A single histidine sits among the aliphatic side chains of one helical face of the target, a rubrerythrin diiron-binding domain-containing protein from the TACK group. Tyrosines and charged residues surround this greasy stretch. The starting design was a 63-residue minibinder with two helices. All structures and outcomes here were computed, so statements about binding describe a predicted interface that no experiment has tested.

Target sequence: MEAGLLPGYRYNRPVLLEMAVAAEESARAFYSALSRRFPGHAAFFNQLAGDEEQHAKTYRRLLSGGEAYASEEERKLADRYIQALETSGLVSSLRKGAERAGEVGDLKSAMQAAVQMEKDTVLLYHSIAMAAGNEDRREIYSIIDVELSHLAKIESLLKTV

Starting binder sequence: MSSSSSSLSKLLLKRLDENIETYDKRLAIEEENGSDESVIETIKEIKEFAKKIVKAAIEEDEE

The predicted pose of the binder on its target:
Amino acid sequence: MEAGLLPGYRYNRPVLLEMAVAAEESARAFYSALSRRFPGHAAFFNQLAGDEEQHAKTYRRLLSGGEAYASEEERKLADRYIQALETSGLVSSLRKGAERAGEVGDLKSAMQAAVQMEKDTVLLYHSIAMAAGNEDRREIYSIIDVELSHLAKIESLLKTV
Amino acid sequence: MSSSSSSLSKLLLKRLDENIETYDKRLAIEEENGSDESVIETIKEIKEFAKKIVKAAIEEDEE
């Protein structure tokens, strides 16, 4: 169950959206745990956790909407992209947010883990967008932009620690 | 007849272009904000990595 997110996993729209919900819940748990571990930065981490909670709600709404993939070709593209992403080894961090927050030794390590988590999230959501219909893609691109803004904020903070 | 593989590659590249627009929009915002070069470099690294993933996916599709 914890051998990484995706080895041998079949990908289709419900599966991809469930993965996104799980990734967002993990990210929220990660930032919530960091807010408690690093109270001098609690407002920063709580803001990020709140954003991740909103993203989880968005993905749950998309999942409950039942929108089919736009085409079989788009489904195949998502499968190919995710398989290439899995081969890269990047997806291993997506489900272990609270555990990872407990494993970091200091603020610098926490920020480095956050950078990696945001990178993994962006690439996963790109794969979901490969399979998504036009309306879903627009929402997913908006979420990706927010994740990139998180990455920018974390990188800025990393410079000060 | 075997052009379906070329079709998938074209769609992969089209979707990559859409995601590149997202990265470029963020880069423009960070440049306007005067963000540090490390921020700019990190987003560019993600953009380049996404390109590598798509290239790998295209090569696997052709096999």

Each design was made from, and compared with, the best one so far, called the reference. Substituted residues always belong to the binder, and the partners they touch belong to the target.

The first design changed Asn19 to Leu, Tyr23 to Ser and Arg26 to Ile. Asn19 had hydrogen-bonded to the target's histidine, His126, Tyr23 had rested on Val122, and Arg26 had formed a salt bridge with Asp145 while lying against Leu148 and Ser149. The outcome was a large predicted loss of binding. No reliable binding arrangement emerged, so no single substitution could be blamed.

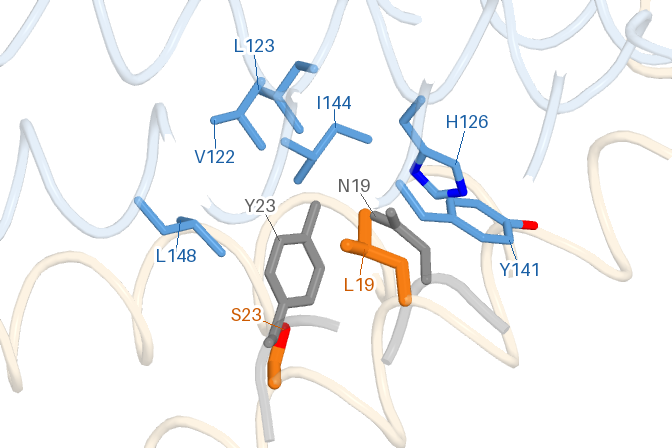
Asn19 to Leu and Tyr23 to Ser, laid onto the earlier pose near target Val122, His126 and Tyr141, with old side chains gray, new ones orange and target residues blue. The close-ups each come from a single predicted structure, whose polar contacts are dashed; the text counts only contacts that most of the models share.

The next design changed only Arg26, the partner of Asp145, to Phe. Predicted binding went down. The ring merely grazed Asp145 and Leu148, and binder Arg15 stopped packing against target Arg137. An uncharged ring probably could not compensate for the missing salt bridge.

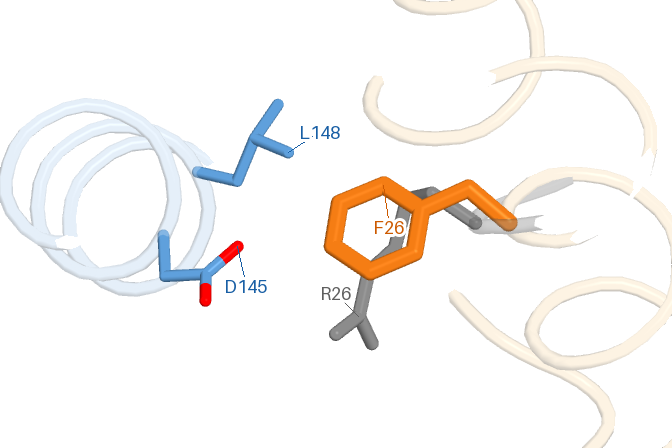
Arg26 to Phe beside target Asp145 and Leu148, with the old binder laid onto the new pose.

Leu16 to Tyr, Glu30 to Ile and Ile53 to Val came together. Leu16 and Glu30 had only brushed Met130 and Ala152, respectively, whereas Ile53 had nestled against Tyr81, Ala84 and Leu85. Of the two proteins, the reference was by far the better predicted binder. Tyr16 still only brushed Met130, Ile30 made no lasting contact, and Val53 no longer reached Leu85. Looser hydrophobic packing may have contributed, but hardly explained so large a drop.

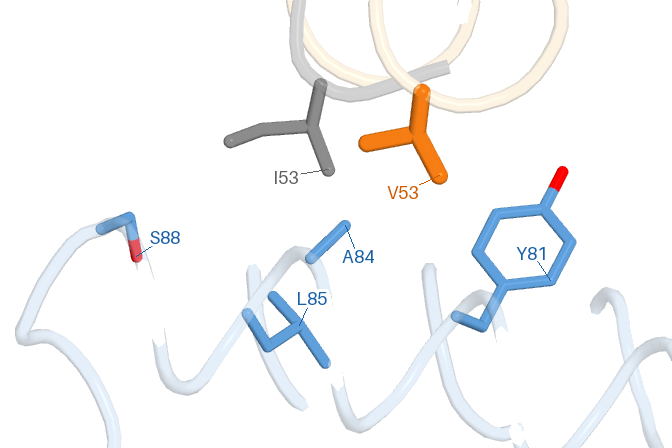
Ile53 to Val among target Tyr81, Ala84 and Leu85.

Another design combined Leu12 to Ile, Arg26 to His and Glu30 to Lys. Leu12 had lain on Leu77, Arg26 had paired with Asp145, and Glu30 had skimmed Ala152. The modelled interface became weaker. Ile12 kept Leu77, and Lys30 took over the salt bridge that His26 did not make, but binder Arg15 lost its packing on target Met130 and Arg137. Supplying the charge from another position was apparently not enough in this combination.

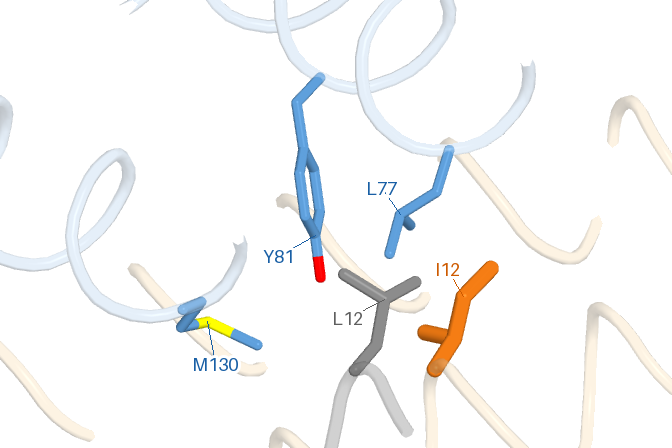
Leu12 to Ile near target Leu77, Tyr81 and Met130.

Leu11 to Ile, Tyr23 to Lys and Ile46 to His altered residues that had rested on Leu77, Val122 and Lys119, respectively. Afterward, the predicted affinity was much lower, and the binder could not be placed with confidence. Putting two polar side chains against a largely greasy surface was a possible cause, although neither was tested alone.

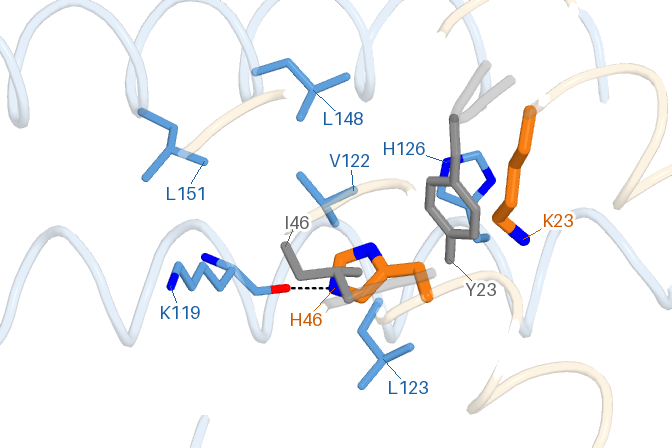
Ile46 to His and Tyr23 to Lys near target Lys119, Val122, Leu123 and His126.

Arg26 to Ser shortened the side chain that had reached Asp145, Leu148 and Ser149. The variant behaved as a compromised binder in the prediction. Serine held no steady contact, and binder Asn19 stopped packing on His126. As with phenylalanine, losing a long, positively charged side chain was the likely cost.

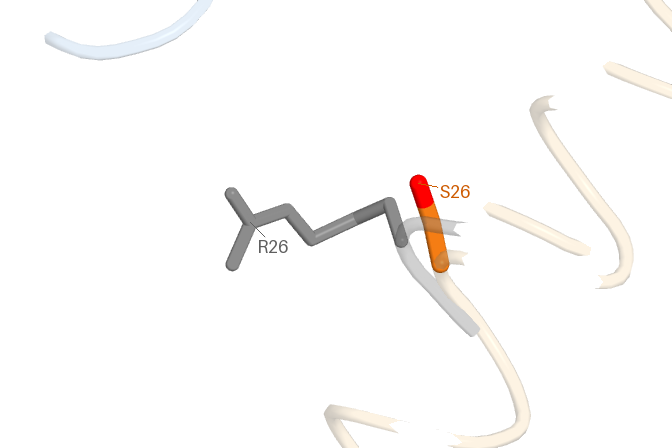
Arg26 to Ser, with the old binder laid onto the new pose and no target residue close enough to draw.

Ala56 to Ile enlarged a residue that had scarcely met Ala84. The result was a predicted loss of binding. Ile56 did pack on Ala84, and binder Thr42 gained contact with Lys119, so the contacts did not explain the decline.

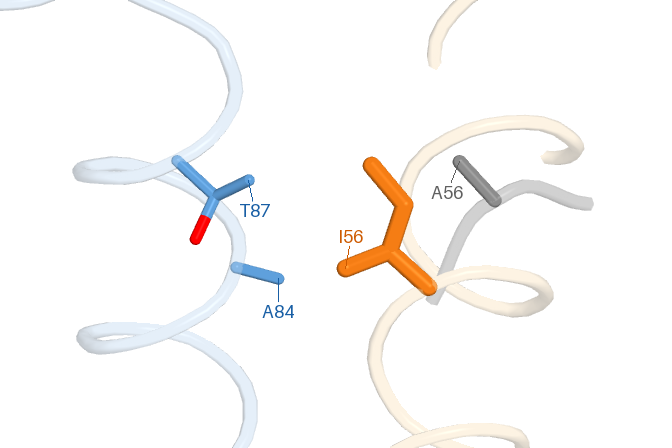
Ala56 to Ile near target Ala84 and Thr87.

Glu60 to Lys reversed a charge in loose contact with Arg80 and Gln83. Predicted binding stayed about level, and the reference was kept. Lys60 settled against Gln83, while elsewhere the binder gained packing on Lys119 and lost some on Arg137 and His126. Charge at this position seemed to matter little.

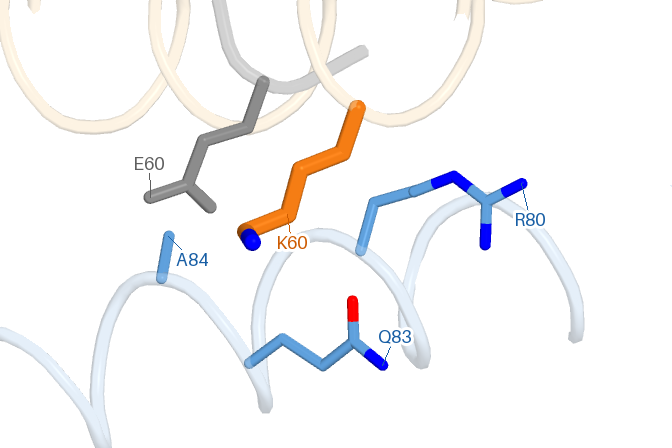
Glu60 to Lys near target Arg80, Gln83 and Ala84.

Tyr23 to Phe, Arg26 to Gln and Ala57 to Tyr followed. Tyr23 had touched Val122, Arg26 had bridged to Asp145, and Ala57 had fitted against Arg80 and Tyr81. The prediction strongly favored the reference over the variant, which found no dependable pose. The salt bridge was no longer possible, and a tyrosine may have been too bulky for the alanine's place.

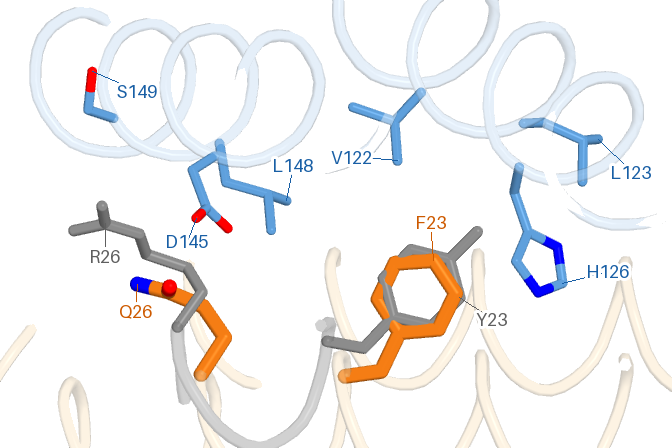
Tyr23 to Phe and Arg26 to Gln near target Val122, His126, Asp145 and Leu148.

The next design carried Glu18 to Val, Thr42 to Arg and Glu60 to Phe. Glu18 had paired with Arg137 and hydrogen-bonded to Tyr141, Thr42 had touched Leu151 and hydrogen-bonded to Glu155, and Glu60 had grazed Arg80 and Gln83. The computed interface became far weaker, with no trustworthy pose. Losing the salt bridge or crowding an arginine near target Lys119 could each have contributed.

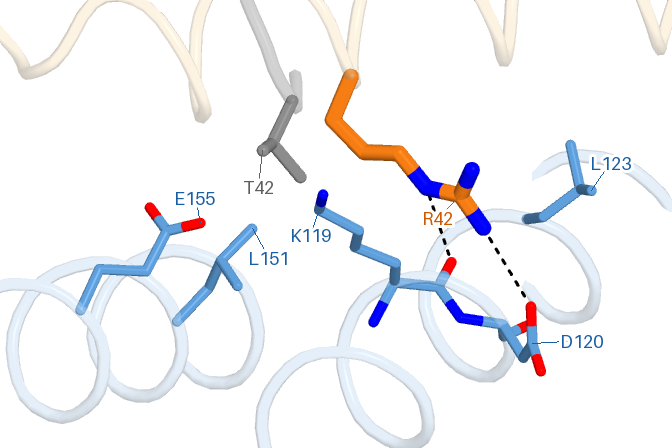
Thr42 to Arg near target Lys119, Leu151 and Glu155.

Ser38 to Val replaced a residue that had only just reached Glu155. The predicted affinity was higher, and this design became the reference. Val38 packed on both Leu151 and Glu155, and the backbone of binder Ala57 gained a hydrogen bond to Arg80, although some packing on Arg137 and His126 disappeared. Valine's methyl groups probably covered the exposed leucine better than a hydroxyl could.

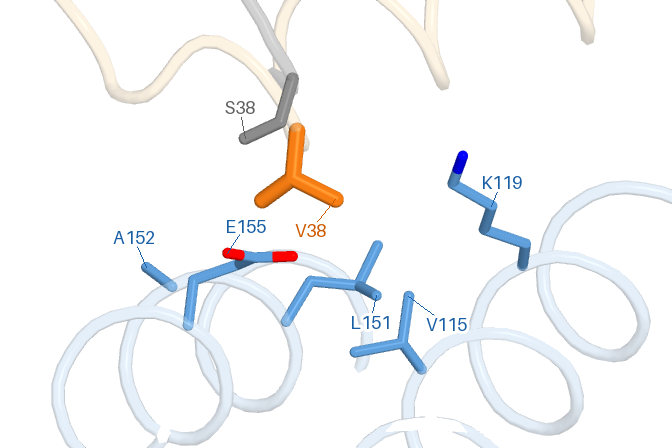
Ser38 to Val near target Leu151 and Glu155, with the old binder laid onto the new pose.

With Val38 in place, Leu8 to Val, Leu11 to Asn and Glu60 to Asp were introduced. In this reference Leu8 lay on Glu73, Glu74 and Leu77, Leu11 had no steady partner, and Glu60 leaned on Arg80. The variant behaved as an improved binder in the prediction, and all three substitutions were carried forward. Val8 kept those partners and added Pro7, which Asn11 also brushed, while Asp60 stayed on Arg80. Binder Asn19 regained its packing on His126. The smaller valine may have seated the helix better, but its share was not isolated.

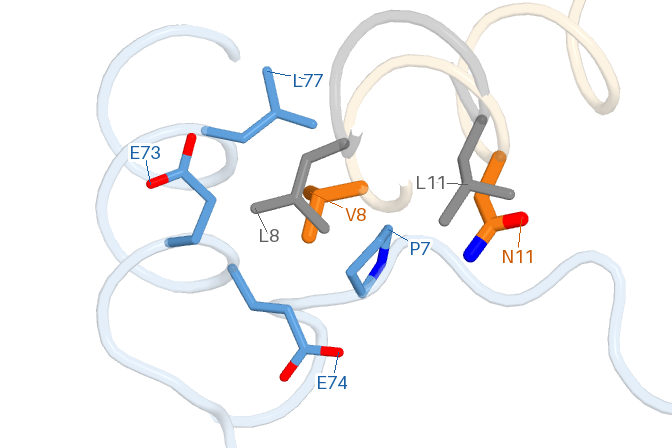
Leu8 to Val and Leu11 to Asn near target Pro7, Glu73, Glu74 and Leu77.

Ile46 to Thr altered a residue that by then packed on Val122, Leu123 and His126. The outcome was no real change in predicted binding, and isoleucine was retained. Thr46 held only His126, so the contacts with the two aliphatic residues apparently counted for little.

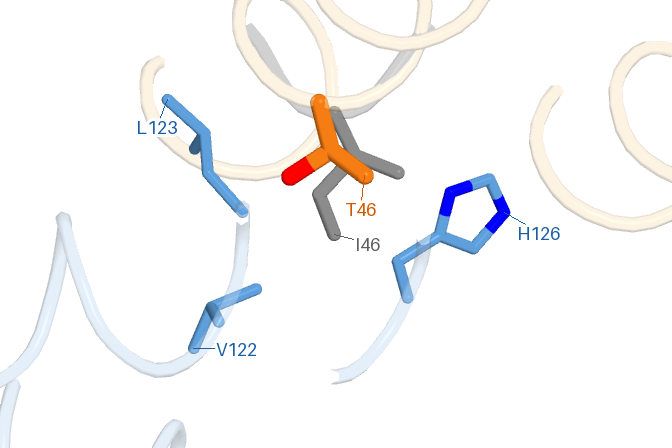
Ile46 to Thr beside target Val122, Leu123 and His126.

Asn19 to Gly, Tyr23 to Asn and Ala56 to Leu came next. Asn19 had been packing on His126 and Met130 and hydrogen-bonding to Tyr141, Tyr23 had lain on His126 and Tyr141, and Ala56 had skimmed Ala84. Predicted binding went up, making this design the reference. Gly19 and Asn23 made little or no contact, while Leu56 packed on Ala84. Binder Glu18 regained its salt bridge with Arg137, and binder Thr22 and Arg26 settled on Tyr141 and Leu148. Removing bulk may have let the first helix sit more favorably, although no substitution could be credited individually.

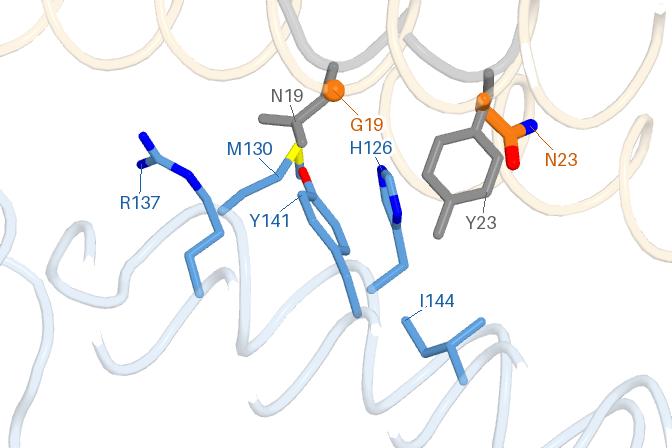
Asn19 to Gly and Tyr23 to Asn near target His126, Met130 and Tyr141.

Val8 to Leu and Val38 to Ser restored two original residues, alongside Asn11 to Ile. Val8 had covered Glu73, Glu74 and Leu77, Val38 had covered Leu151 and Glu155, and Asn11 had lacked a steady partner. Of the two proteins, the reference was the better predicted binder. Leu8 held only Leu77, and Ile11 found no partner. Ser38 kept the packing and added hydrogen bonds to Lys119 and Glu155, but binder Asp36 now lay near the like-charged Glu155. The decline was consistent with a preference for the valines.

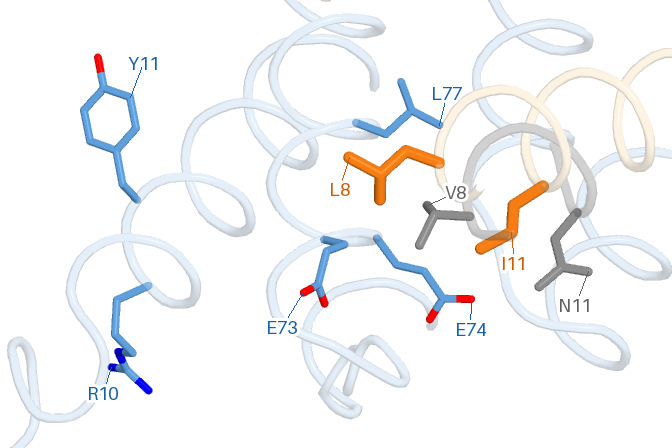
Val8 to Leu and Asn11 to Ile near target Glu73, Glu74 and Leu77.

Arg26 to Phe was then combined with Glu41 to Asp and Asp60 to Leu. Arg26 had engaged Asp145 and Leu148, Glu41 had made no lasting contact, and Asp60 had rested on Arg80. The modelled interface became weaker. Phe26 packed broadly on Tyr141, Ile144, Asp145 and Leu148, Leu60 moved to Gln83 and Ala84, and Asp41 remained free. However, binder Val8 lost its partners, and Asp145 now had binder Glu30 nearby and no salt bridge. Extra packing probably could not offset these losses.

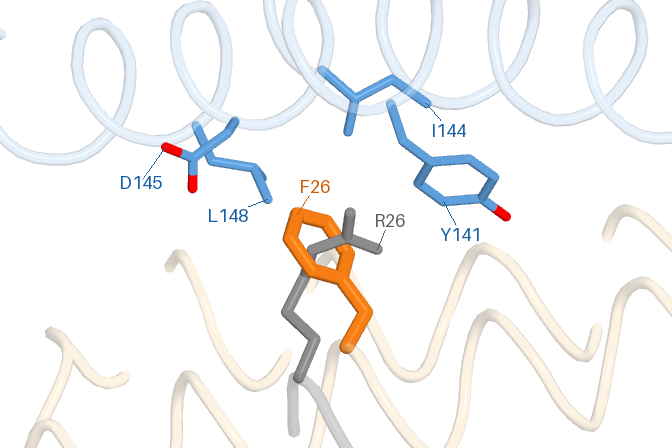
Arg26 to Phe among target Tyr141, Ile144, Asp145 and Leu148.

The best design overall therefore carried Val8, Asn11, Gly19, Asn23, Val38, Leu56 and Asp60. It was predicted to bind far better than the starting design, with a confidently modelled interface.

Final binder sequence: MSSSSSSVSKNLLKRLDEGIETNDKRLAIEEENGSDEVVIETIKEIKEFAKKIVKLAIEDDEE

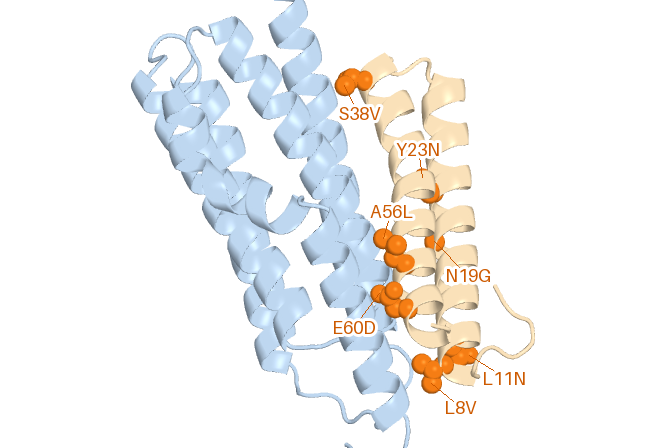
The final complex, with the target pale blue, the binder pale orange and side chains that differ from the start as orange spheres.

On this target, the predictions favored a hydrophobic strip flanked by complementary charges. Binder Phe49 and Ile53 covered the patch around target Leu85, Leu12 lay on Leu77, and compact valines at binder positions 8 and 38 suited Leu77 and Leu151. Binder position 46 accepted isoleucine or threonine against His126, and small residues at 19 and 23 worked together with Leu56. The clearest charge preference was for binder Arg26 opposite target Asp145, since every design replacing it fared worse. Binder Glu18, Asp36, Glu45 and Asp61 paired with target Arg137, Lys159, Lys119 and Arg80, respectively, although none was tested alone. The predictions disfavored isoleucine at binder position 56 and, less certainly, bulky residues at 42 and 57, and they did not reward extra packing gained at the expense of the Asp145 salt bridge.